The nanobody in this study covers a mostly helical patch on an HPt domain-containing protein from Flavobacterium. The surface offers an acidic side chain, several nonpolar ones, and the rings of a tyrosine and a histidine, with a lysine-bearing loop just beyond.

The target sequence, which may be one domain of the protein, is: MEKPNIEYINKLSRNEEVIKQKFIAVLKFELPIEVDAYYVSLHLKKWPQTMECIHKLKHKIAILGLENSYHLADEYEKSDPGSRKDLQLAFEKTLTLMLHFVNGI

The starting binder is: QVQLVESGGGLVQAGGSLRLSCAASRSNFTVIIMGWYRQAPGKQRELVADINRHGKTNYADSVKGRFTIARDNAKNTAYLQMNSLKPEDTAVYYCNALIRRGGYYELWGQGTQVTVSS

A model of the two together, with the target as the first chain:
């Protein structure tokens, strides 16, 4: 269905390979750090910190062209505890997909 | 399966010291954060100290200045040095870790009794 892609990165770089590789390098460096921080915040049960982590990760979701996942992440960030579990599971699937994609490019 | 192997508990007089250790049993993962919780009879389990993979530490107010947490990344092992022990520190101490191996997993140790006699 929805798949991560570098179309936005290609546009920002104007398809210049050196600039494209700089964007990809930043993404490869930052994404694992931001995902780790998200899981640490959950482990420590500190929801305000989790919200900050989700907010940062939404930017990476957008950069990878994942529009539906962005809206879901926005819902998760604003969620009440009672509705949070399904949103969390879907969000974490997106994070896994992003990490696999970014590792392969 | 990854397991946490704990050691170092026991009986000590007030003012004494103990050193707890906790080792993750395998090497094909990353330990993101590792630390100890403790639970005294009739009380809720509480965080004592933790340390992340970059060496950043966090301590409960009740143990600051007396306990020091450290980790040896080569051995996937954390150490809790407990100095100036008080009877109030008596509890079962549980090692806890968040690891990454494709996914993220929480691990708990079996618990180690620490008893501080007055």
């Amino acid at each position: 269905m929805e798949k991560p892609n570098i179309e936005y990165i290609n546009k920002l770089s104007r398809n210049e390979e050196v600039i494209k590789q700089k964007f990809i390098a930043v993404l490869k460096f930052e994404l694992p750090i931001e995902v780790d921080a998200y899981y640490v915040s959950l482990h420590l049960k500190k929801w305000p910190q989790t919200m900050e982590c989700i907010h940062k990760l939404k930017h990476k979701i957008a950069i990878l062209g994942l529009e539906n996942s962005y809206h879901l992440a926005d819902e998760y960030e604003k969620s009440d505890p009672g509705s949070r579990k399904d949103l969390q599971l879907a969000f974490e699937k997106t994070l896994t997909l992003m990490l696999h994609f970014v590792n392969g490019i | 399966q990854v397991q946490l192997v704990e050691s170092g508990g026991g009986l000590v007089q007030a003012g004494g010291s103990l050193r707890l250790s906790c080792a993750a049993s395998r090497s094909n993962f990353t330990v993101i954060i590792m630390g100890w919780y403790r639970q005294a009879p009739g009380k809720q389990r509480e965080l004592v100290a933790d340390i992340n993979r970059h060496g950043k530490t966090n301590y409960a107010d009740s143990v600051k200045g007396r306990f020091t947490i450290a980790r040896d990344n080569a051995k996937n092992t954390a150490y809790l040095q407990m100095n100036s022990l008080k009877p109030e520190d008596t509890a079962v101490y549980y090692c806890n870790a968040l690891i990454r191996r494709g996914g993220y997993y929480e691990l708990w140790g079996q618990g180690t009794q620490v008893t501080v006699s007055s």

Structures and outcomes here are computed, not measured: each effect comes from comparing how a model rates the predicted interfaces. Residues are numbered sequentially along each chain, without an antibody numbering scheme.

At the start, the binder's CDR1 loop rests Ile32 on target Asp36 and Ile33 on target Val40. Its CDR3 loop supplies Asn96, Leu98, Arg100, Tyr104 and Glu106, which meet the target helix from Val35 to His43. Each variant is made from the current lead, the best design so far, and compared with it.

What happens when His54→Gly in CDR2 is paired with Leu98→Ile in CDR3? The variant ranks lower. His54 has no steady contact with the target, whereas Leu98 lies against target Tyr39, Val40 and His43. After the edits, the binder cannot be placed with confidence. Disturbed packing at position 98 is a plausible cause, though the pair does not separate the two effects.

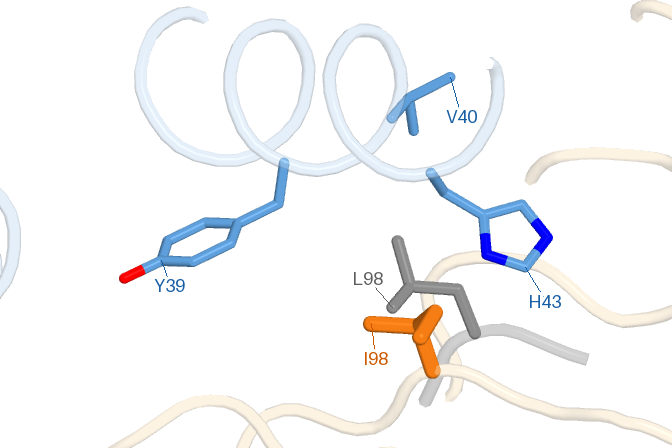
Leu98→Ile beside target Tyr39, Val40 and His43, with the old side chain gray, the new one orange and target residues blue. In every panel, a dashed line is a polar contact in that particular model; the text counts only contacts that most of the models share.

How does Ile32→Leu in CDR1 fare? Predicted affinity rises sharply, and this variant becomes the current lead. Isoleucine touches only target Asp36, while leucine also reaches Val40. Next door, binder Ile33 trades target Val40 for His43. Leucine branches farther from the backbone, which probably lets it settle better over the helix.

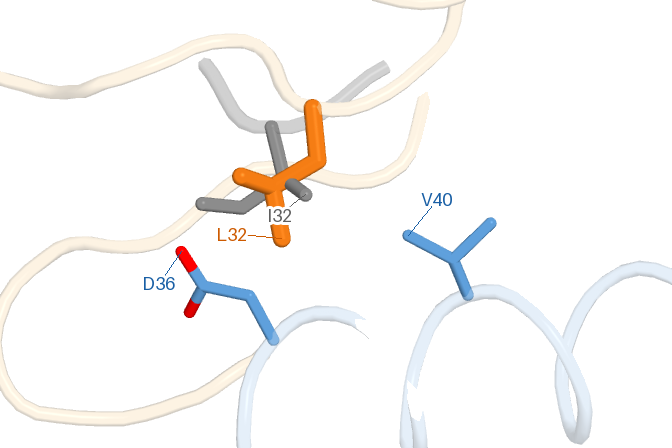
Ile32→Leu with target Asp36 and Val40.

What does reversing a CDR3 charge with Arg100→Asp do? It is predicted to diminish binding greatly. Arginine leans on target Asp36 and forms a salt bridge with it, while the variant has no reliable placement. Aspartate would set one negative charge near another, likely turning attraction into repulsion.

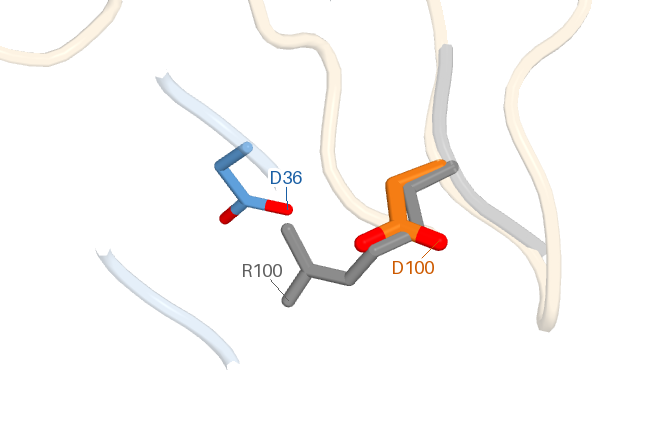
Arg100→Asp near target Asp36, with the variant laid onto the earlier design's pose.

Where do Ile33→Val in CDR1 and Asn58→Asp in CDR2 leave the design? It ranks higher, and both edits are carried forward. Val33 sits against target Val40 and His43, where isoleucine meets His43 and Leu44. Asn58 only grazes target Lys46, but Asp58 forms a salt bridge with it. Binder Asp50 also gains contact with target Leu44. The charge pair, the smaller side chain or both may be responsible.

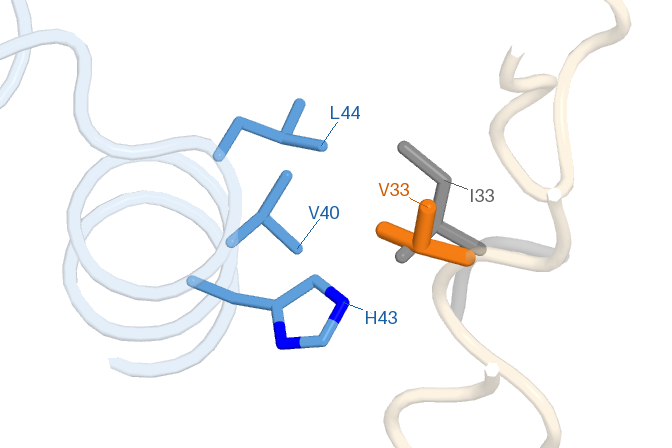
Ile33→Val with target Val40, His43 and Leu44.

What comes of Asn52→Thr in CDR2? The edit is predicted to boost binding and joins the current lead. Asparagine has no consistent target contact, while threonine brushes target Val40 and Leu44. Its methyl group may suit this nonpolar spot, but such light contact explains little, especially as binder Lys56 now sits near the like charge of target Lys46.

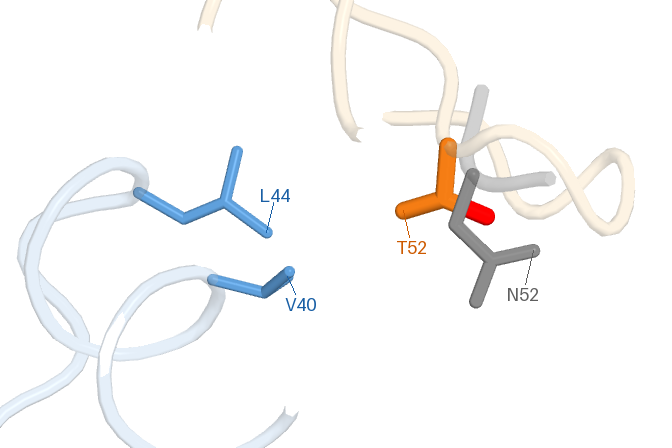
Asn52→Thr with target Val40 and Leu44.

How does the interface respond to Tyr104→Asp in CDR3? Predicted affinity falls steeply. Tyrosine spreads across target Val35, Asp36 and Tyr39 and hydrogen-bonds to both the backbone and side chain of Asp36. With aspartate, no dependable complex emerges. The short acid probably cannot cover that surface, and it may repel target Asp36.

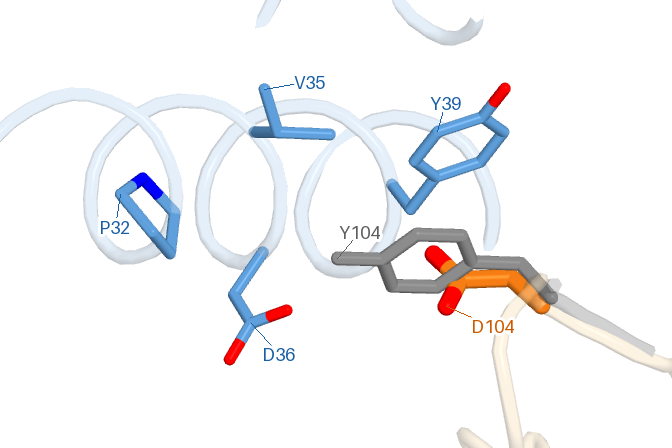
Tyr104→Asp laid onto the earlier design's pose, with target Pro32, Val35, Asp36 and Tyr39.

What is the effect of placing a ring in CDR3 with Leu98→Tyr? This variant ranks lower. Tyrosine keeps leucine's contacts with target Tyr39 and His43 but misses Val40, and binder Asp50 parts from target Leu44. A long, flat ring seems to fit here less well than leucine's compact fork.

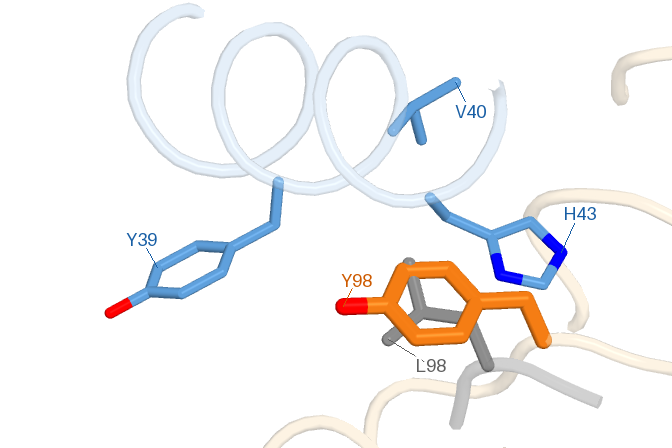
Leu98→Tyr with target Tyr39, Val40 and His43.

What if CDR1 takes Leu32→Ile and Val33→Leu together? The result is a large fall in predicted affinity. Position 32 keeps target Asp36 but loses Val40, while position 33 adds target Leu44 to Val40 and His43. Binder Glu106 gains a hydrogen bond to target His43, yet binder Leu98 and Arg100 lose their packing against His43 and Asp36, respectively. The pair may unsettle CDR3, so new contacts need not mean a better interface.

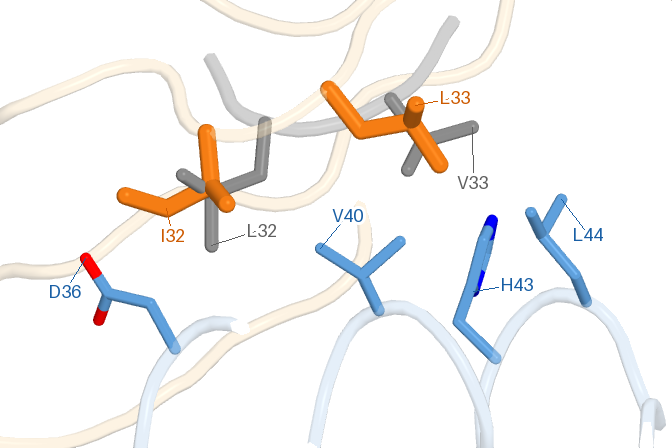
Val33→Leu and Leu32→Ile with target Asp36, Val40, His43 and Leu44.

How does Tyr104→Arg compare with the current lead? It ranks lower. Arginine still touches target Tyr39 and reaches target Glu92 for a salt bridge, but gives up tyrosine's contacts with Val35 and Asp36, including the hydrogen bonds. Binder Leu32 picks up target Tyr39, while binder Asp50 loses target Leu44. The new charge pair apparently does not repay these losses.

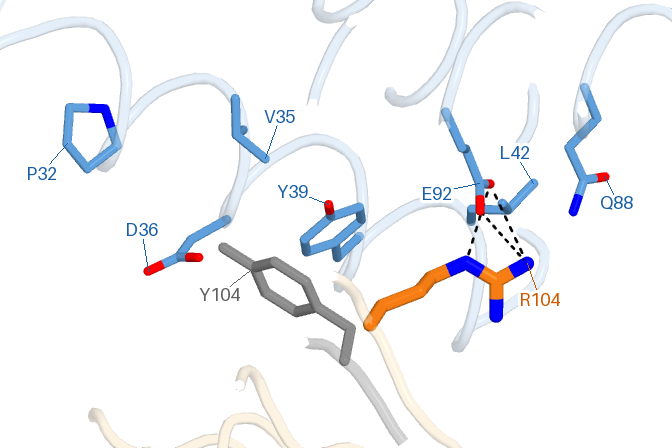
Tyr104→Arg with target residues including Val35, Asp36, Tyr39 and Glu92.

What follows from combining Leu98→Arg and Tyr104→Asn? Together they are predicted to diminish binding severely. The original side chains cover the target helix from Val35 to His43, and with their polar replacements the binder's position becomes uncertain. Loss of nonpolar coverage is a reasonable explanation, though neither edit can be singled out.

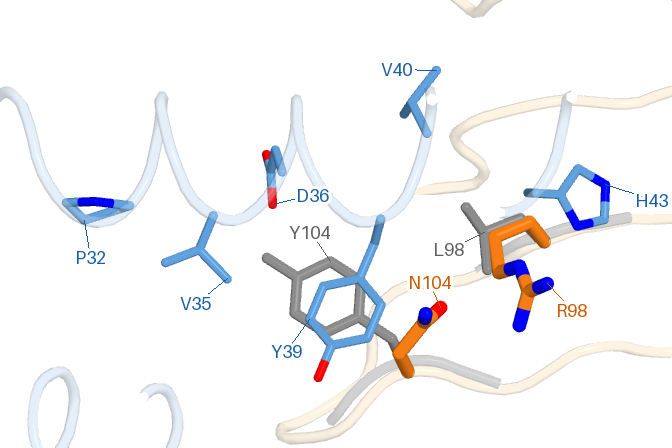
Tyr104→Asn and Leu98→Arg laid onto the earlier design's pose, with target Val35, Asp36, Tyr39, Val40 and His43.

And what of Asn96→Ser with Tyr104→Lys, both in CDR3? The variant ranks far lower. In the current lead, Asn96 hydrogen-bonds to target His43 and Tyr104 to target Asp36, but the variant yields no trustworthy arrangement. Serine may be too short for its bond, and lysine lacks a ring to lay on the helix. Either could contribute.

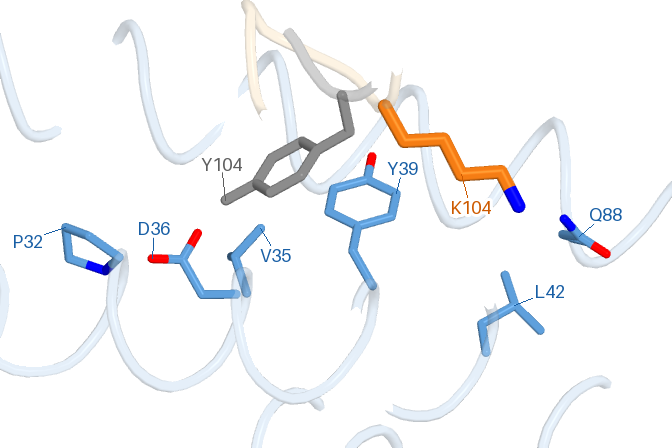
Tyr104→Lys with target Pro32, Val35, Asp36, Tyr39, Leu42 and Gln88.

What happens when Arg100→Asn removes a positive charge? Predicted affinity is essentially unchanged, and the current lead keeps arginine. Asparagine replaces the packing and salt bridge at target Asp36 with a hydrogen bond. This suggests that a neutral donor can serve the acid about as well as a charged partner.

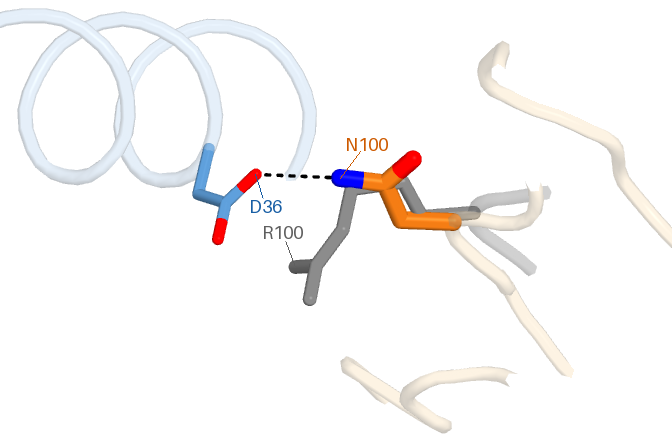
Arg100→Asn with target Asp36.

How do Leu32→Arg and Thr52→Val perform as a pair? Predicted affinity falls. Arg32 forms a salt bridge with target Asp36 in place of leucine's packing against Asp36 and Val40. Meanwhile, binder Arg100 loses its hold on that acid, and binder Tyr104 leaves target Val35. Val52 skims target Val40 and Leu44 much as threonine does. The arginines may compete for one partner, although an effect of Val52 cannot be excluded.

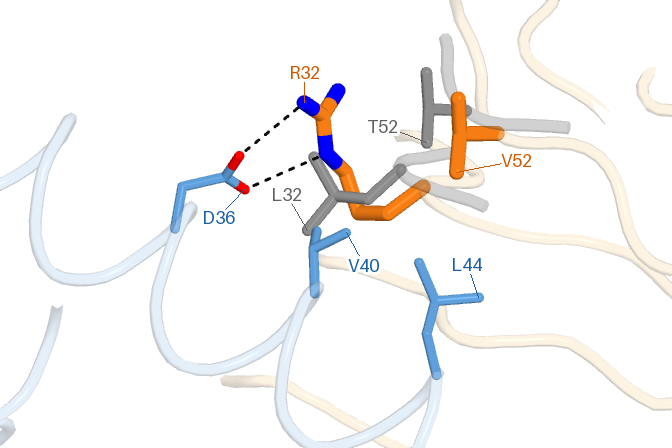
Leu32→Arg and Thr52→Val with target Asp36, Val40 and Leu44.

Where does Arg100→Tyr place the design? It ranks lower than the current lead. Tyrosine finds no lasting target contact, so arginine's interaction with target Asp36 goes unreplaced. Binder Lys56 is no longer close to target Lys46, but any relief from repulsion appears too small to compensate.

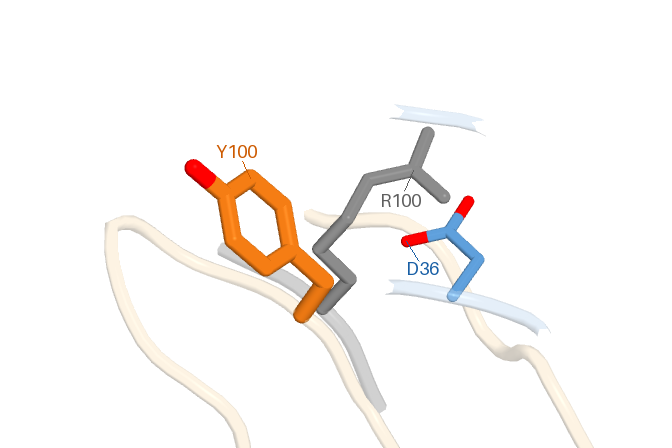
Arg100→Tyr with target Asp36.

What do the edits Asp58→Leu and Tyr104→Leu bring? Predicted affinity falls a long way, and the complex cannot be modelled with confidence. Leucine can reproduce neither Asp58's salt bridge to target Lys46 nor the hydrogen bonding that a tyrosine side chain offers target Asp36. Nonpolar bulk seems insufficient at one or both positions.

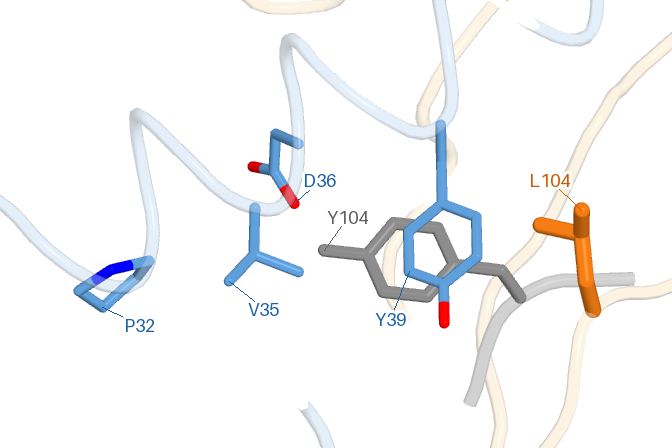
Tyr104→Leu with target Pro32, Val35, Asp36 and Tyr39.

How does CDR1 take Leu32→Pro? The edit is predicted to diminish binding. Leucine's packing against target Asp36 and Val40 fades to a light touch. Binder Arg100 also stops packing against target Asp36, as does binder Tyr104 against target Val35. Proline's short reach and constrained backbone may loosen the fit of both loops.

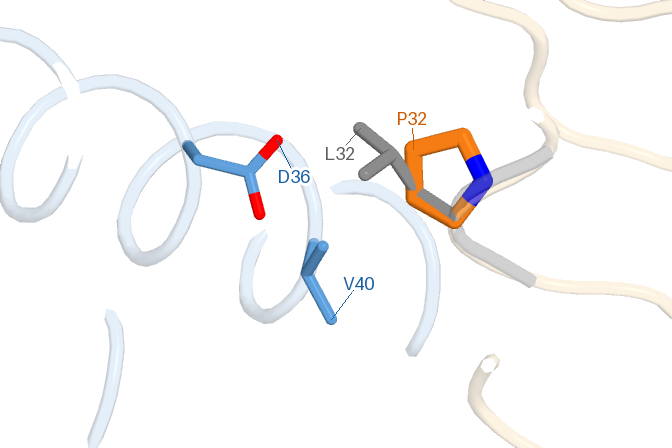
Leu32→Pro with target Asp36 and Val40.

What results from Asn28→Thr alongside Leu32→Ile in CDR1? This variant ranks much lower. Position 28 has no steady target contact with either side chain, while Ile32 only grazes target Asp36 and Val40, where leucine packs. That fits the earlier preference for leucine, though an indirect effect of Thr28 on the loop remains possible.

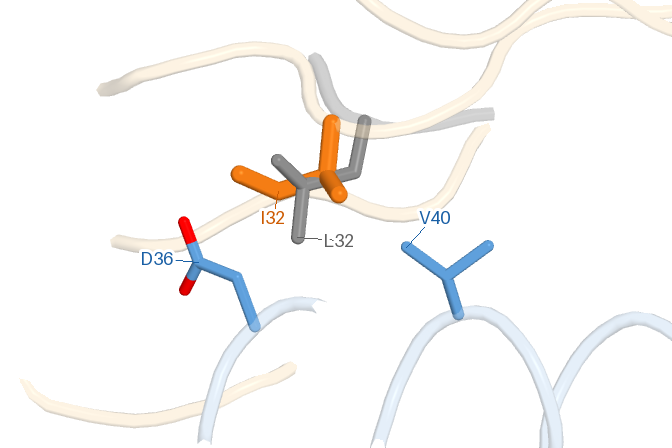
Leu32→Ile with target Asp36 and Val40.

What does Leu98→Ile do on its own? Predicted affinity falls sharply. The binder shifts on the target, and position 98 keeps target Val40 but exchanges Tyr39 and His43 for Leu44. Binder Val33 also loses target His43. Binder Asp50 leaves target Leu44 for a salt bridge with target Lys46, from which binder Lys56 moves away. Branching next to the backbone seems to disrupt the fit even though the side chain is no larger.

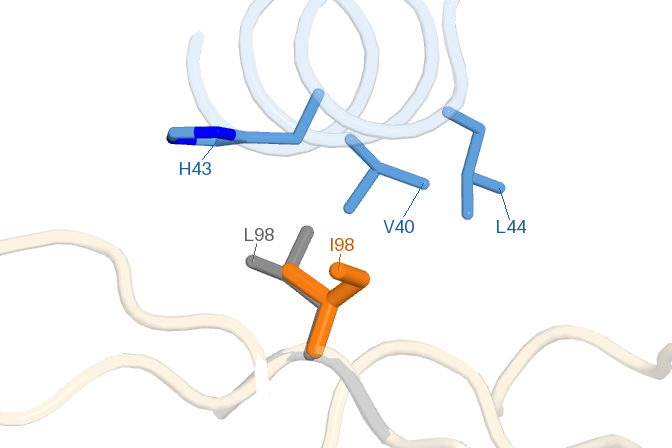
Leu98→Ile with target Val40, His43 and Leu44, the old binder laid onto the new pose.

The best design overall carries Ile32→Leu, Ile33→Val, Asn52→Thr and Asn58→Asp. It ranks far higher than the start, and its interface is predicted with confidence.

Its sequence is: QVQLVESGGGLVQAGGSLRLSCAASRSNFTVLVMGWYRQAPGKQRELVADITRHGKTDYADSVKGRFTIARDNAKNTAYLQMNSLKPEDTAVYYCNALIRRGGYYELWGQGTQVTVSS

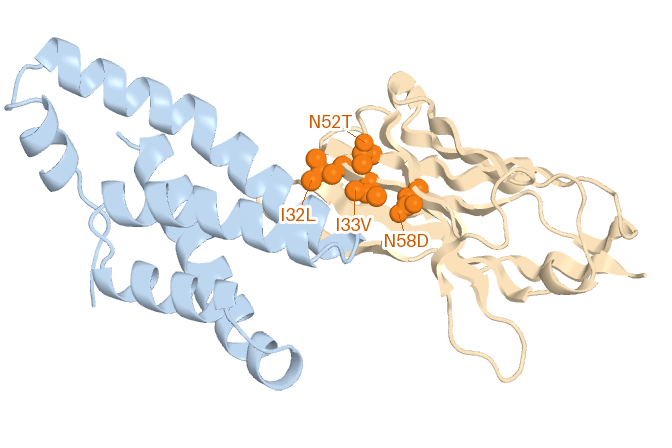
The whole final complex, with the target pale blue, the binder pale orange and side chains that differ from the start as orange spheres.

Against this target, the predictions favor closely fitted side chains over the helix, with polar partners around them. Binder Leu32 covers target Asp36 and Val40, and binder Leu98 covers target Tyr39, Val40 and His43. At both positions, leucine ranks far above its isomer isoleucine. Binder Tyr104 combines a broad ring with hydrogen bonds to target Asp36, and every variant that replaces it ranks lower.

Around this core, the predictions favor a partner for target Asp36 at binder position 100, either arginine or asparagine, and threonine over asparagine at position 52. Binder Val33 and Asp58 are favored as a pair, the first against the helix and the second opposite target Lys46. The best design also sets binder Asn96 and Glu106 against target His43, Arg53 against target Asp36 and Asp50 against target Leu44, although no variant isolates their contributions.

The changes to avoid are acids at binder positions 100 and 104, near target Asp36, and edits that give up the packing of Leu32, Leu98 or Tyr104, even when they offer a new salt bridge in return.